An aspartate on the target's first helix was the most distinctive residue of this site: a negative charge at the edge of a surface made largely of valine, leucine and isoleucine. The target was an RNA polymerase sigma factor 70 region 4 type 2 domain-containing protein from Mycobacteriaceae, and its partner was a 93-residue minibinder.

Target sequence: MRSNKVVDVLTGLESINKDIAGLRLDGLSRTELYALIEHLDRVQNQLAALDQRLFGRLLSDPGSSPQQVARRLRISPGEAQRRLGRAAS

Starting binder sequence: MSPEELRRLMRGATPGAAIAILALYVYEAKIEAAITFLDEGARAAVRVVQRRMRVLRELLRRHRGTGKARALRSALRKLEEFERRLRKYADRD

In silico complex, binder last:
Amino acid sequence: MRSNKVVDVLTGLESINKDIAGLRLDGLSRTELYALIEHLDRVQNQLAALDQRLFGRLLSDPGSSPQQVARRLRISPGEAQRRLGRAAS
Amino acid sequence: MSPEELRRLMRGATPGAAIAILALYVYEAKIEAAITFLDEGARAAVRVVQRRMRVLRELLRRHRGTGKARALRSALRKLEEFERRLRKYADRD
Repeated sequence: MRSNKVVDVLTGLESINKDIAGLRLDGLSRTELYALIEHLDRVQNQLAALDQRLFGRLLSDPGSSPQQVARRLRISPGEAQRRLGRAAS
Repeated sequence: MSPEELRRLMRGATPGAAIAILALYVYEAKIEAAITFLDEGARAAVRVVQRRMRVLRELLRRHRGTGKARALRSALRKLEEFERRLRKYADRD
């Protein structure tokens, strides 16, 4: 049941996708566009760090394999192997 | 995004640009709070969200009565909802 609270918190992030998809970028100045791109890069780096940490936990699970990860996440086996390799930092 | 950078962007933004700027600010705040939740627990994550909300309240006061106020209130509501979600876990074992 402790994993239930982690799922609940991460579910709260799902509304972000709807908000981002609905953004209107018309009329943004060049300065604003650069600022938003730079900000988006920073947010993406934070998300990549979280992703690597989640994959690191999968590496510590003796039952995990790139093929199982690929099937479960619906990504290619090559992509699963690359992401697991990056998490082994 | 630093509070100073957000203030600068919001000062010069149209109301439409403010919506986009604030959507990304909320996104960053939620990601930061989620990471903090995993590392340090719910109490620390609530403090992250509260810090982010304080910046928005300051900006709402500054931009009250302008077309940007609606976007600021919307962003604040989104962070308040996320704060309530985190608070469920802040006072327990």

In the starting model, the binder's second helix lay along the target's nonpolar surface, while its fourth helix faced the stretch from that aspartate, Asp8, to Asp19. All structures and binding effects described here were predicted by computation, not measured at the bench. Each round made one replacement in the parent, meaning the best design up to that point.

## Round 1: p.Phe37Leu

Binder Phe37, on the second helix, rested against target Lys5, Val6 and Val9. With p.Phe37Leu installed, the design was predicted to be an inferior binder. It could not be placed reliably on the target, so its contacts were unknown. Leucine may have been too small to cover the patch under the ring. Phe37 stayed.

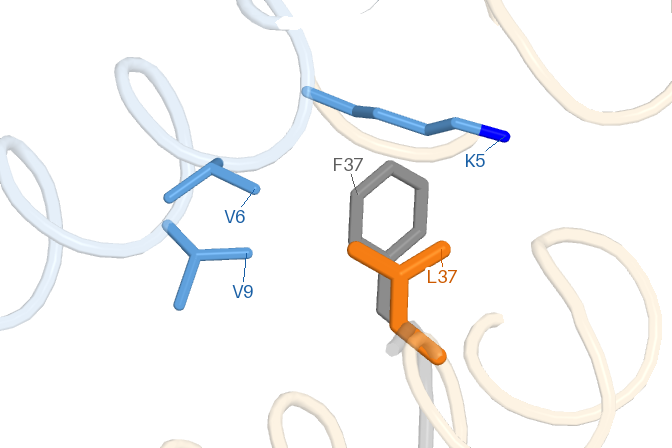
Close-up of p.Phe37Leu, with the old side chain in gray, the new one in orange, and target Lys5, Val6 and Val9 in blue. Only one of the repeated predictions is pictured each time, with dashes for its possible hydrogen bonds; the text counts only contacts that most of the models share.

## Round 2: p.Arg85Trp

On the fourth helix, binder Arg85 touched target Asp8 and Gly12, forming a salt bridge with the aspartate and a hydrogen bond to its backbone. As long as p.Arg85Trp was included, the binder was expected to underperform the parent by a wide margin. No dependable arrangement of the complex emerged, perhaps because a broad, rigid ring fitted poorly against the target helix. The parent was retained.

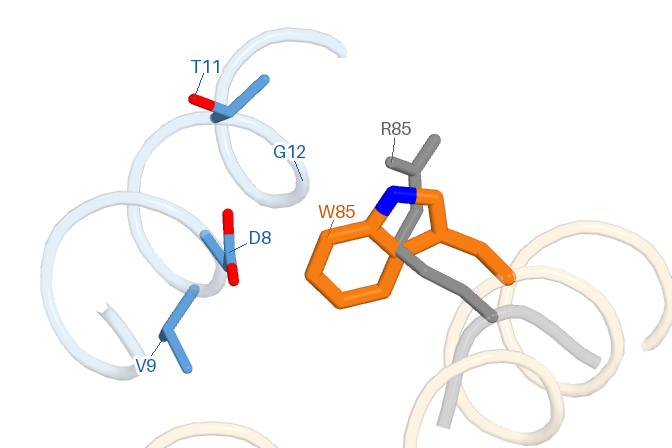
The p.Arg85Trp replacement beside target Asp8, Val9, Thr11 and Gly12.

## Round 3: p.Ile31Val

Binder Ile31 contacted target Leu13 and Gln46 from the middle of the second helix. The p.Ile31Val variant, one carbon smaller, gained predicted affinity for the target. Valine still met Gln46 and now lay against target Val43 and Leu47 in place of Leu13. The shorter branched side chain probably settled more comfortably between the target's helices. This variant became the parent.

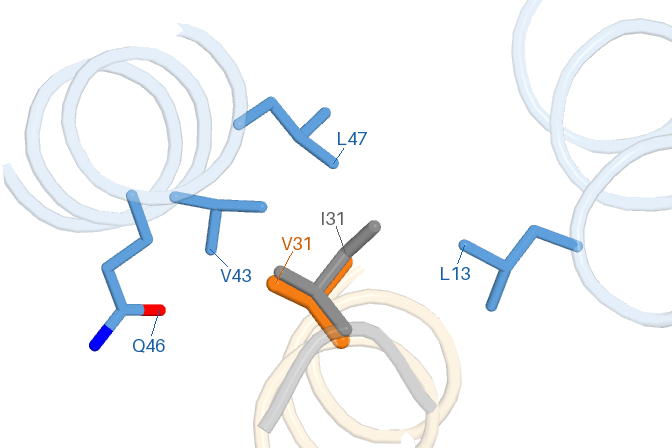
The p.Ile31Val replacement among target Leu13, Val43, Gln46 and Leu47.

## Round 4: p.Lys78Tyr

Binder Lys78, on the fourth helix, formed a salt bridge with target Asp19. Placed in the parent, p.Lys78Tyr seemed strongly unfavorable to modelled binding. The variant's position on the target was uncertain. Losing the charge pair was a plausible cause, although the ring's bulk could also have contributed. Lysine was kept.

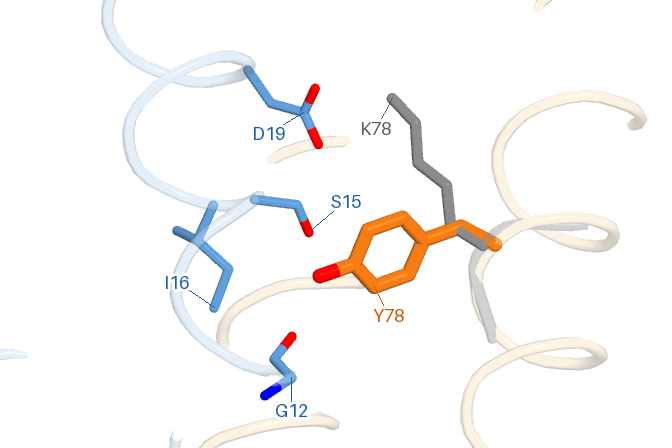
The p.Lys78Tyr variant laid onto the parent's pose, with target Gly12, Ser15, Ile16 and Asp19.

## Round 5: p.Ala20Ile

Early in the second helix, binder Ala20 touched Leu23 in a target loop. With p.Ala20Ile installed, the design was computed to be a poorer binder. Isoleucine reached target Leu23, Leu25 and Leu28, but binder Ala23 lost target Leu23, and binder Tyr89 lost target Val9. The added bulk may have nudged the binder out of its seat. The replacement was dropped.

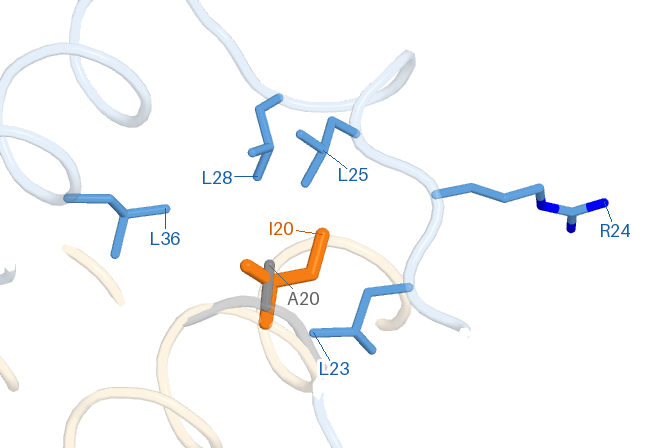
The p.Ala20Ile replacement near target Leu23, Leu25 and Leu28.

## Round 6: p.Tyr27Gln

In the parent, Tyr27 of the binder's second helix nestled among target Ile16, Ile20, Leu40, Val43 and Leu47. With p.Tyr27Gln included, the binder was predicted to fall far behind the parent. The model could not settle on a bound position. A smaller, polar amide was presumably a poor substitute for an aromatic ring in this hydrophobic pocket. Tyr27 remained.

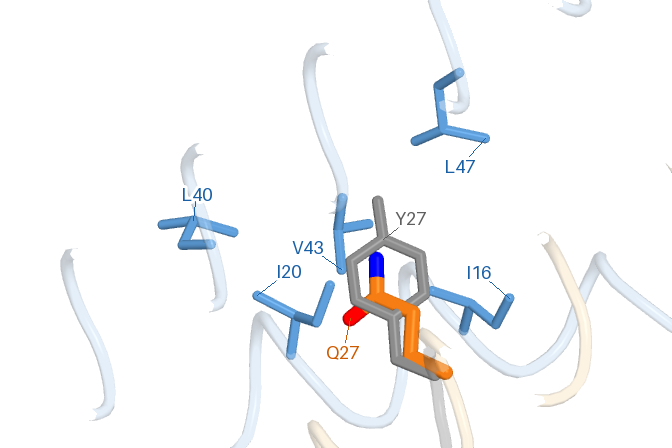
The p.Tyr27Gln replacement with target Ile16, Ile20, Leu40, Val43 and Leu47.

## Round 7: p.Leu38Tyr

Binder Leu38, late in the second helix, lay between target Val6 and Leu50. The p.Leu38Tyr variant lost predicted affinity. Tyrosine met target Met1, Arg53 and Leu54 instead, suggesting that the longer side chain could not use the nonpolar niche that leucine had filled. The parent was unchanged.

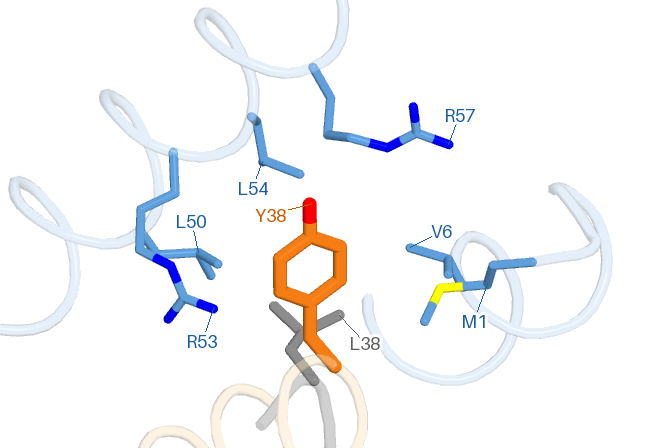
The p.Leu38Tyr replacement with target Met1, Val6, Leu50, Arg53 and Leu54.

## Round 8: p.Lys30Arg

From the second helix, binder Lys30 ran along target Leu13 and Ile16 and hydrogen-bonded to Ser15. In the model, p.Lys30Arg appeared unfavorable to binding. Arginine bonded to Ser15 and the backbone of target Gly12 but gave up the nonpolar packing, and binder Phe82 also lost Leu13. Since the charge was unchanged, the fit of lysine's slender chain probably mattered. Lys30 was retained.

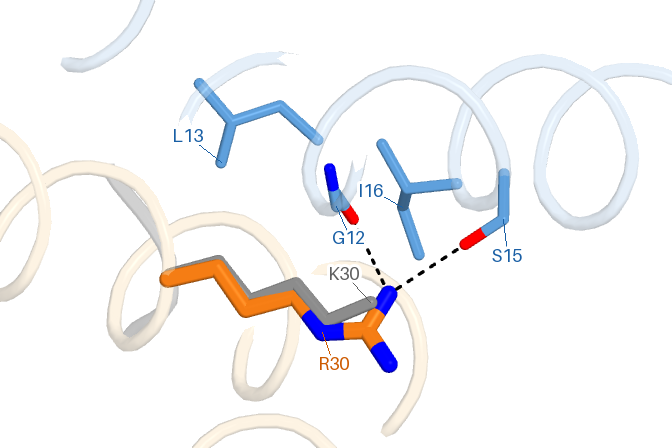
The p.Lys30Arg replacement beside target Gly12, Leu13, Ser15 and Ile16.

## Round 9: p.Leu24Lys

Binder Leu24, on the second helix, contacted target Ile20 and Leu36, with a backbone hydrogen bond to target His39. With p.Leu24Lys installed, the design was predicted to be a far inferior binder. No trustworthy complex was obtained. The likely difficulty was the cost of burying a charge among nonpolar side chains. The parent stood.

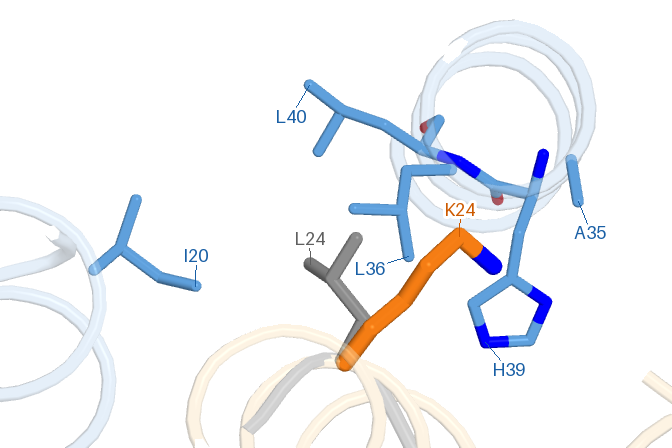
The p.Leu24Lys variant laid onto the parent's pose, with target Ile20, Leu36, His39 and Leu40.

## Round 10: p.Tyr89Gln

Binder Tyr89, on the fourth helix, covered target Lys5, Asp8 and Val9 and hydrogen-bonded to Asp8. As long as it carried p.Tyr89Gln, the binder was expected to trail the parent badly. Its placement was too uncertain to assign contacts. Glutamine can form hydrogen bonds too, so the ring's reach and packing surface were probably what was missed. Tyrosine stayed.

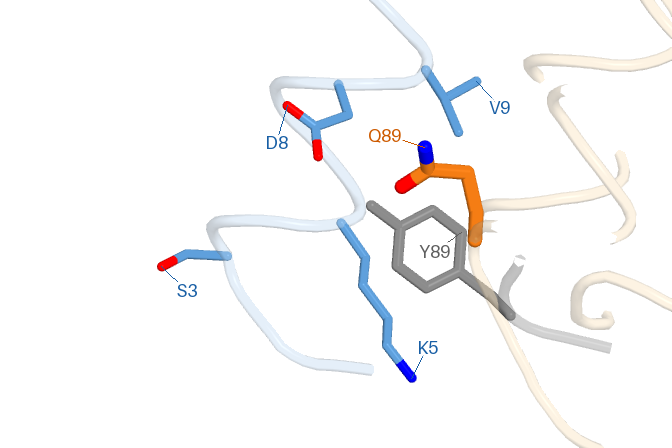
The p.Tyr89Gln replacement near target Lys5, Asp8 and Val9.

## Round 11: p.Gly16Asp

Binder Gly16, near the start of the second helix, had no persistent contact with the target. The p.Gly16Asp variant kept roughly the parent's predicted affinity. Aspartate found no lasting partner either, which probably explained the tolerance. Elsewhere, binder Ala20 picked up target Leu28 and binder Tyr89 lost target Val9. The replacement was not adopted.

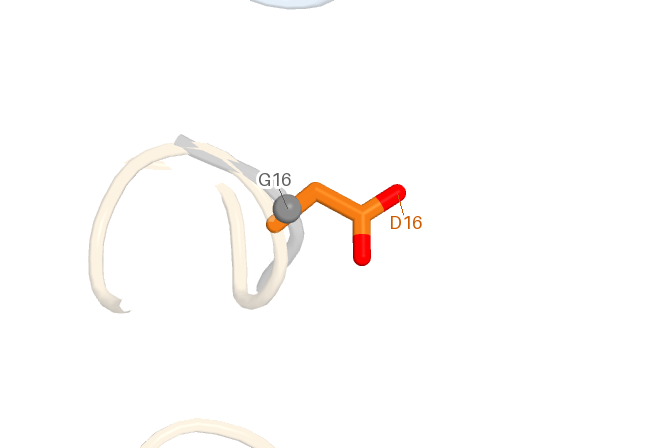
The p.Gly16Asp replacement, with no target residue close enough to be drawn.

## Round 12: p.Lys88Leu

Binder Lys88 reached from the fourth helix to form a salt bridge with target Asp8. Introduced into the parent, p.Lys88Leu seemed highly detrimental to computed binding. The variant had no well-defined position on the target. Leucine cannot pair with a carboxylate, so the missing positive charge was the simplest explanation. Lys88 was kept.

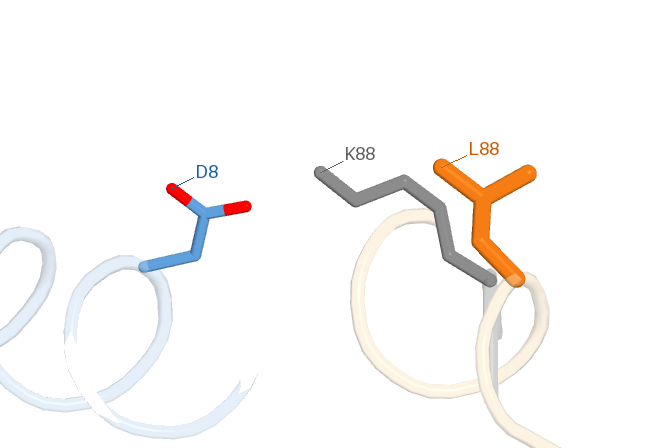
The p.Lys88Leu replacement beside target Asp8.

## Round 13: p.Ala20Tyr

The methyl group of binder Ala20 still rested on Leu23 of the target loop. With p.Ala20Tyr installed, the design was modelled as a much weaker binder and could not be positioned with confidence. Together with the milder setback from isoleucine, this suggested that room beside the loop was limited and that the penalty grew with size. Alanine remained.

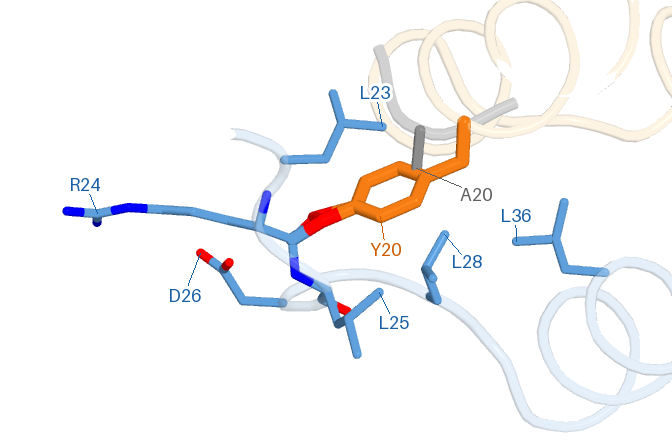
The p.Ala20Tyr replacement near target Leu23, Arg24, Leu25 and Leu28.

## Round 14: p.Ala34Phe

Binder Ala34, on the second helix, touched only target Leu13. With p.Ala34Phe included, the binder was predicted to outbind the parent. The ring reached target Val6, Val9, Leu10, Leu13 and Leu50, apparently filling a hydrophobic hollow that alanine had left open. Binder Phe82 also gained Val9, and binder Val26 took over from Lys30 against target Ile16. This variant, carrying p.Ile31Val/p.Ala34Phe, became the parent.

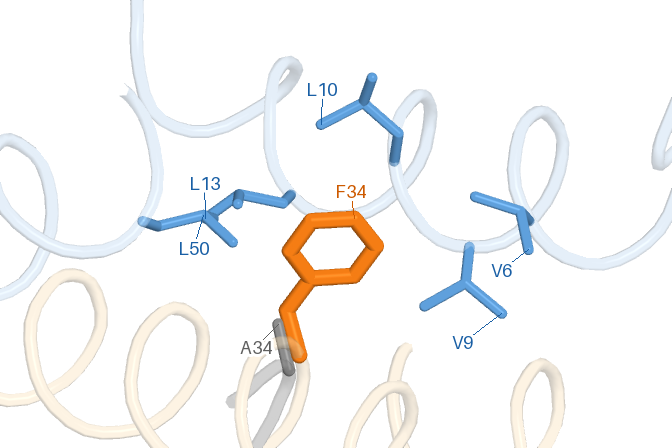
The p.Ala34Phe replacement among target Val6, Val9, Leu10, Leu13 and Leu50.

## Round 15: p.Tyr89Asp

In the new parent, binder Tyr89 still lay over target Lys5, Asp8 and Val9 and bonded to Asp8. The p.Tyr89Asp variant suffered a large loss of predicted affinity. Aspartate kept only the packing against Lys5 and brought a negative charge close to Asp8, while binder Glu5 lost its salt bridge to target Arg42. Repulsion probably added to the cost of removing the ring. The replacement was discarded.

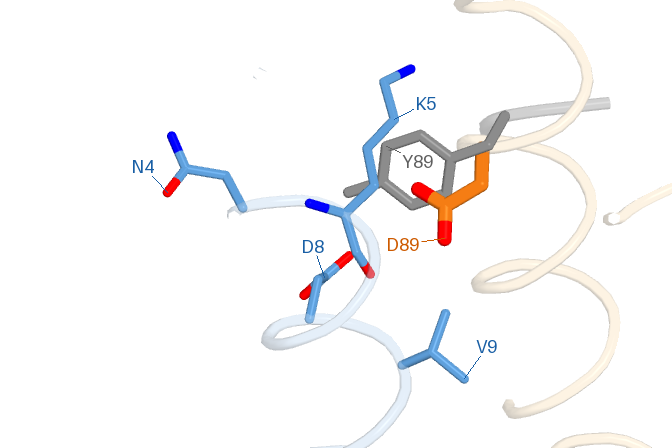
The p.Tyr89Asp replacement beside target Asn4, Lys5, Asp8 and Val9.

## Round 16: p.Leu24Val

Binder Leu24 now leaned on target Leu36 and His39, keeping its backbone hydrogen bond to the histidine. Placed in the parent, p.Leu24Val seemed favorable to predicted binding. Valine contacted target Leu36 and Leu40. Binder Glu5 traded its salt bridge with target Arg42 for packing and a hydrogen bond with His39, and binder Ile35 lost target Gln46. A compact side chain that stayed nonpolar may have let this region fit more closely. The variant became the parent.

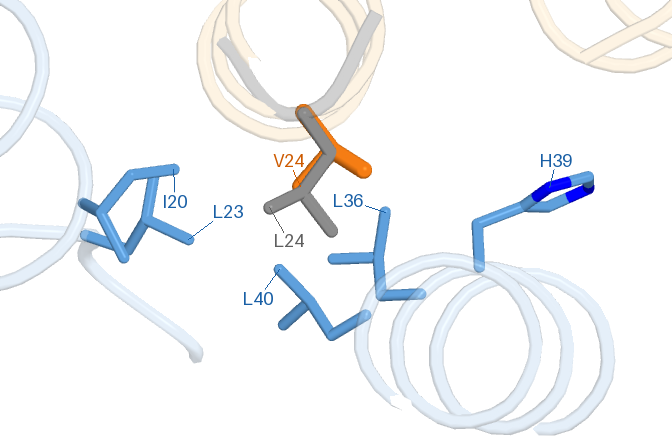
The p.Leu24Val replacement with target Ile20, Leu36, His39 and Leu40.

## Round 17: p.Arg85Tyr

Binder Arg85 retained its packing against target Asp8 and Gly12, along with its salt bridge and hydrogen bond to Asp8. With p.Arg85Tyr installed, the design was computed to be a far poorer binder. Tyrosine touched the same residues without the polar bonds, and binder Lys30 regained target Ile16. As with tryptophan, a rigid ring may have suited the spot badly, though the contacts alone did not establish why. Arginine stayed.

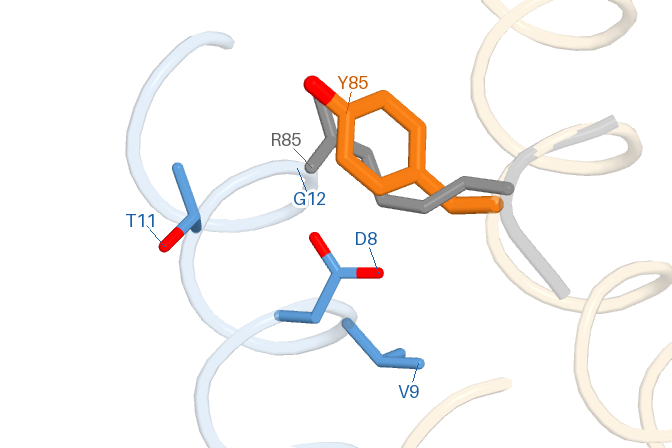
The p.Arg85Tyr replacement near target Asp8, Val9, Thr11 and Gly12.

## Round 18: p.Arg85Leu

Binder Arg85, bonded to target Asp8 and resting on Gly12, was next replaced with leucine. As long as p.Arg85Leu was included, the binder was expected to track the parent closely. Leucine merely touched Asp8, with no salt bridge or hydrogen bond. Those bonds therefore appeared dispensable here, making size or shape the likelier problem for the aromatic replacements. The parent was retained.

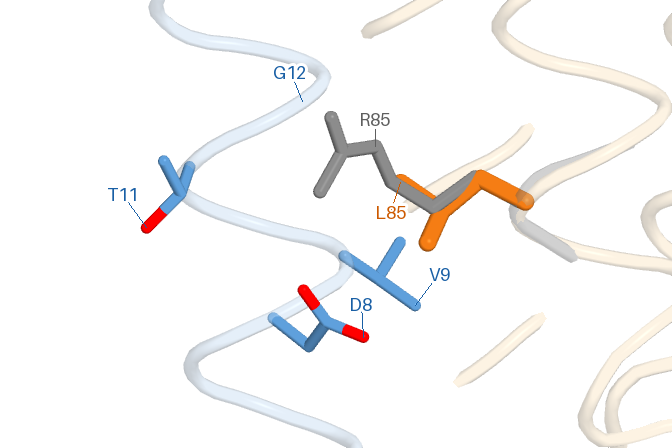
The p.Arg85Leu replacement with target Asp8, Val9, Thr11 and Gly12.

## The resulting design and the target's preferences

The best design overall came from round 16 and carried p.Leu24Val/p.Ile31Val/p.Ala34Phe. It ranked far above the start in predicted binding, and its interface was modelled with confidence.

Final binder sequence: MSPEELRRLMRGATPGAAIAILAVYVYEAKVEAFITFLDEGARAAVRVVQRRMRVLRELLRRHRGTGKARALRSALRKLEEFERRLRKYADRD

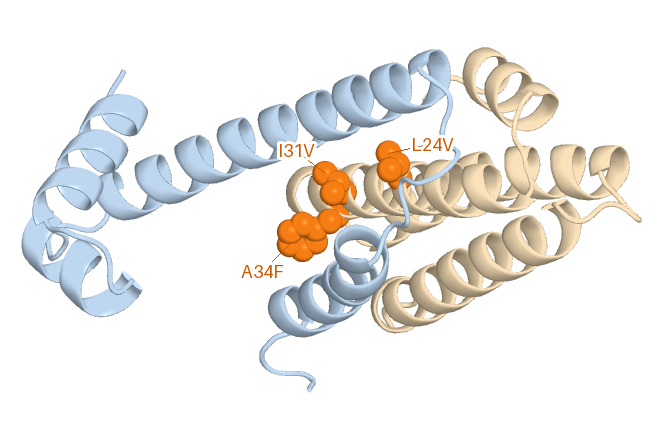
The whole final complex, with the target in pale blue, the binder in pale orange, and the side chains that differ from the start as orange spheres.

On the binder's second helix, the predictions favored a nonpolar face sized position by position. Compact valines suited 24 and 31, facing target Leu36 and Leu40 and target Leu13, Val43 and Leu47, respectively. Aromatic rings suited 27, 34 and 37, with Tyr27 in the pocket around target Ile16 and Ile20 and the phenylalanines over target Val6 and Val9. Leucine was preferred to tyrosine at 38, lysine to arginine at 30, and alanine to larger residues at 20.

On the fourth helix, the predictions favored partners for the target's acidic residues: binder Lys78 for Asp19, and binder Lys88 and Tyr89 for Asp8. Position 85 accepted arginine or leucine, so not every modelled salt bridge was needed.

The changes to avoid, by these predictions, were a positive charge at binder position 24, a negative one at 89, added bulk at 20, aromatic rings at 38, 78 or 85, and removal of the interface lysines or of the rings at 27, 37 and 89. With few alternatives tried at each position, the predictions most clearly favored filling the target's hydrophobic hollows without crowding them, while keeping lysines opposite its aspartates.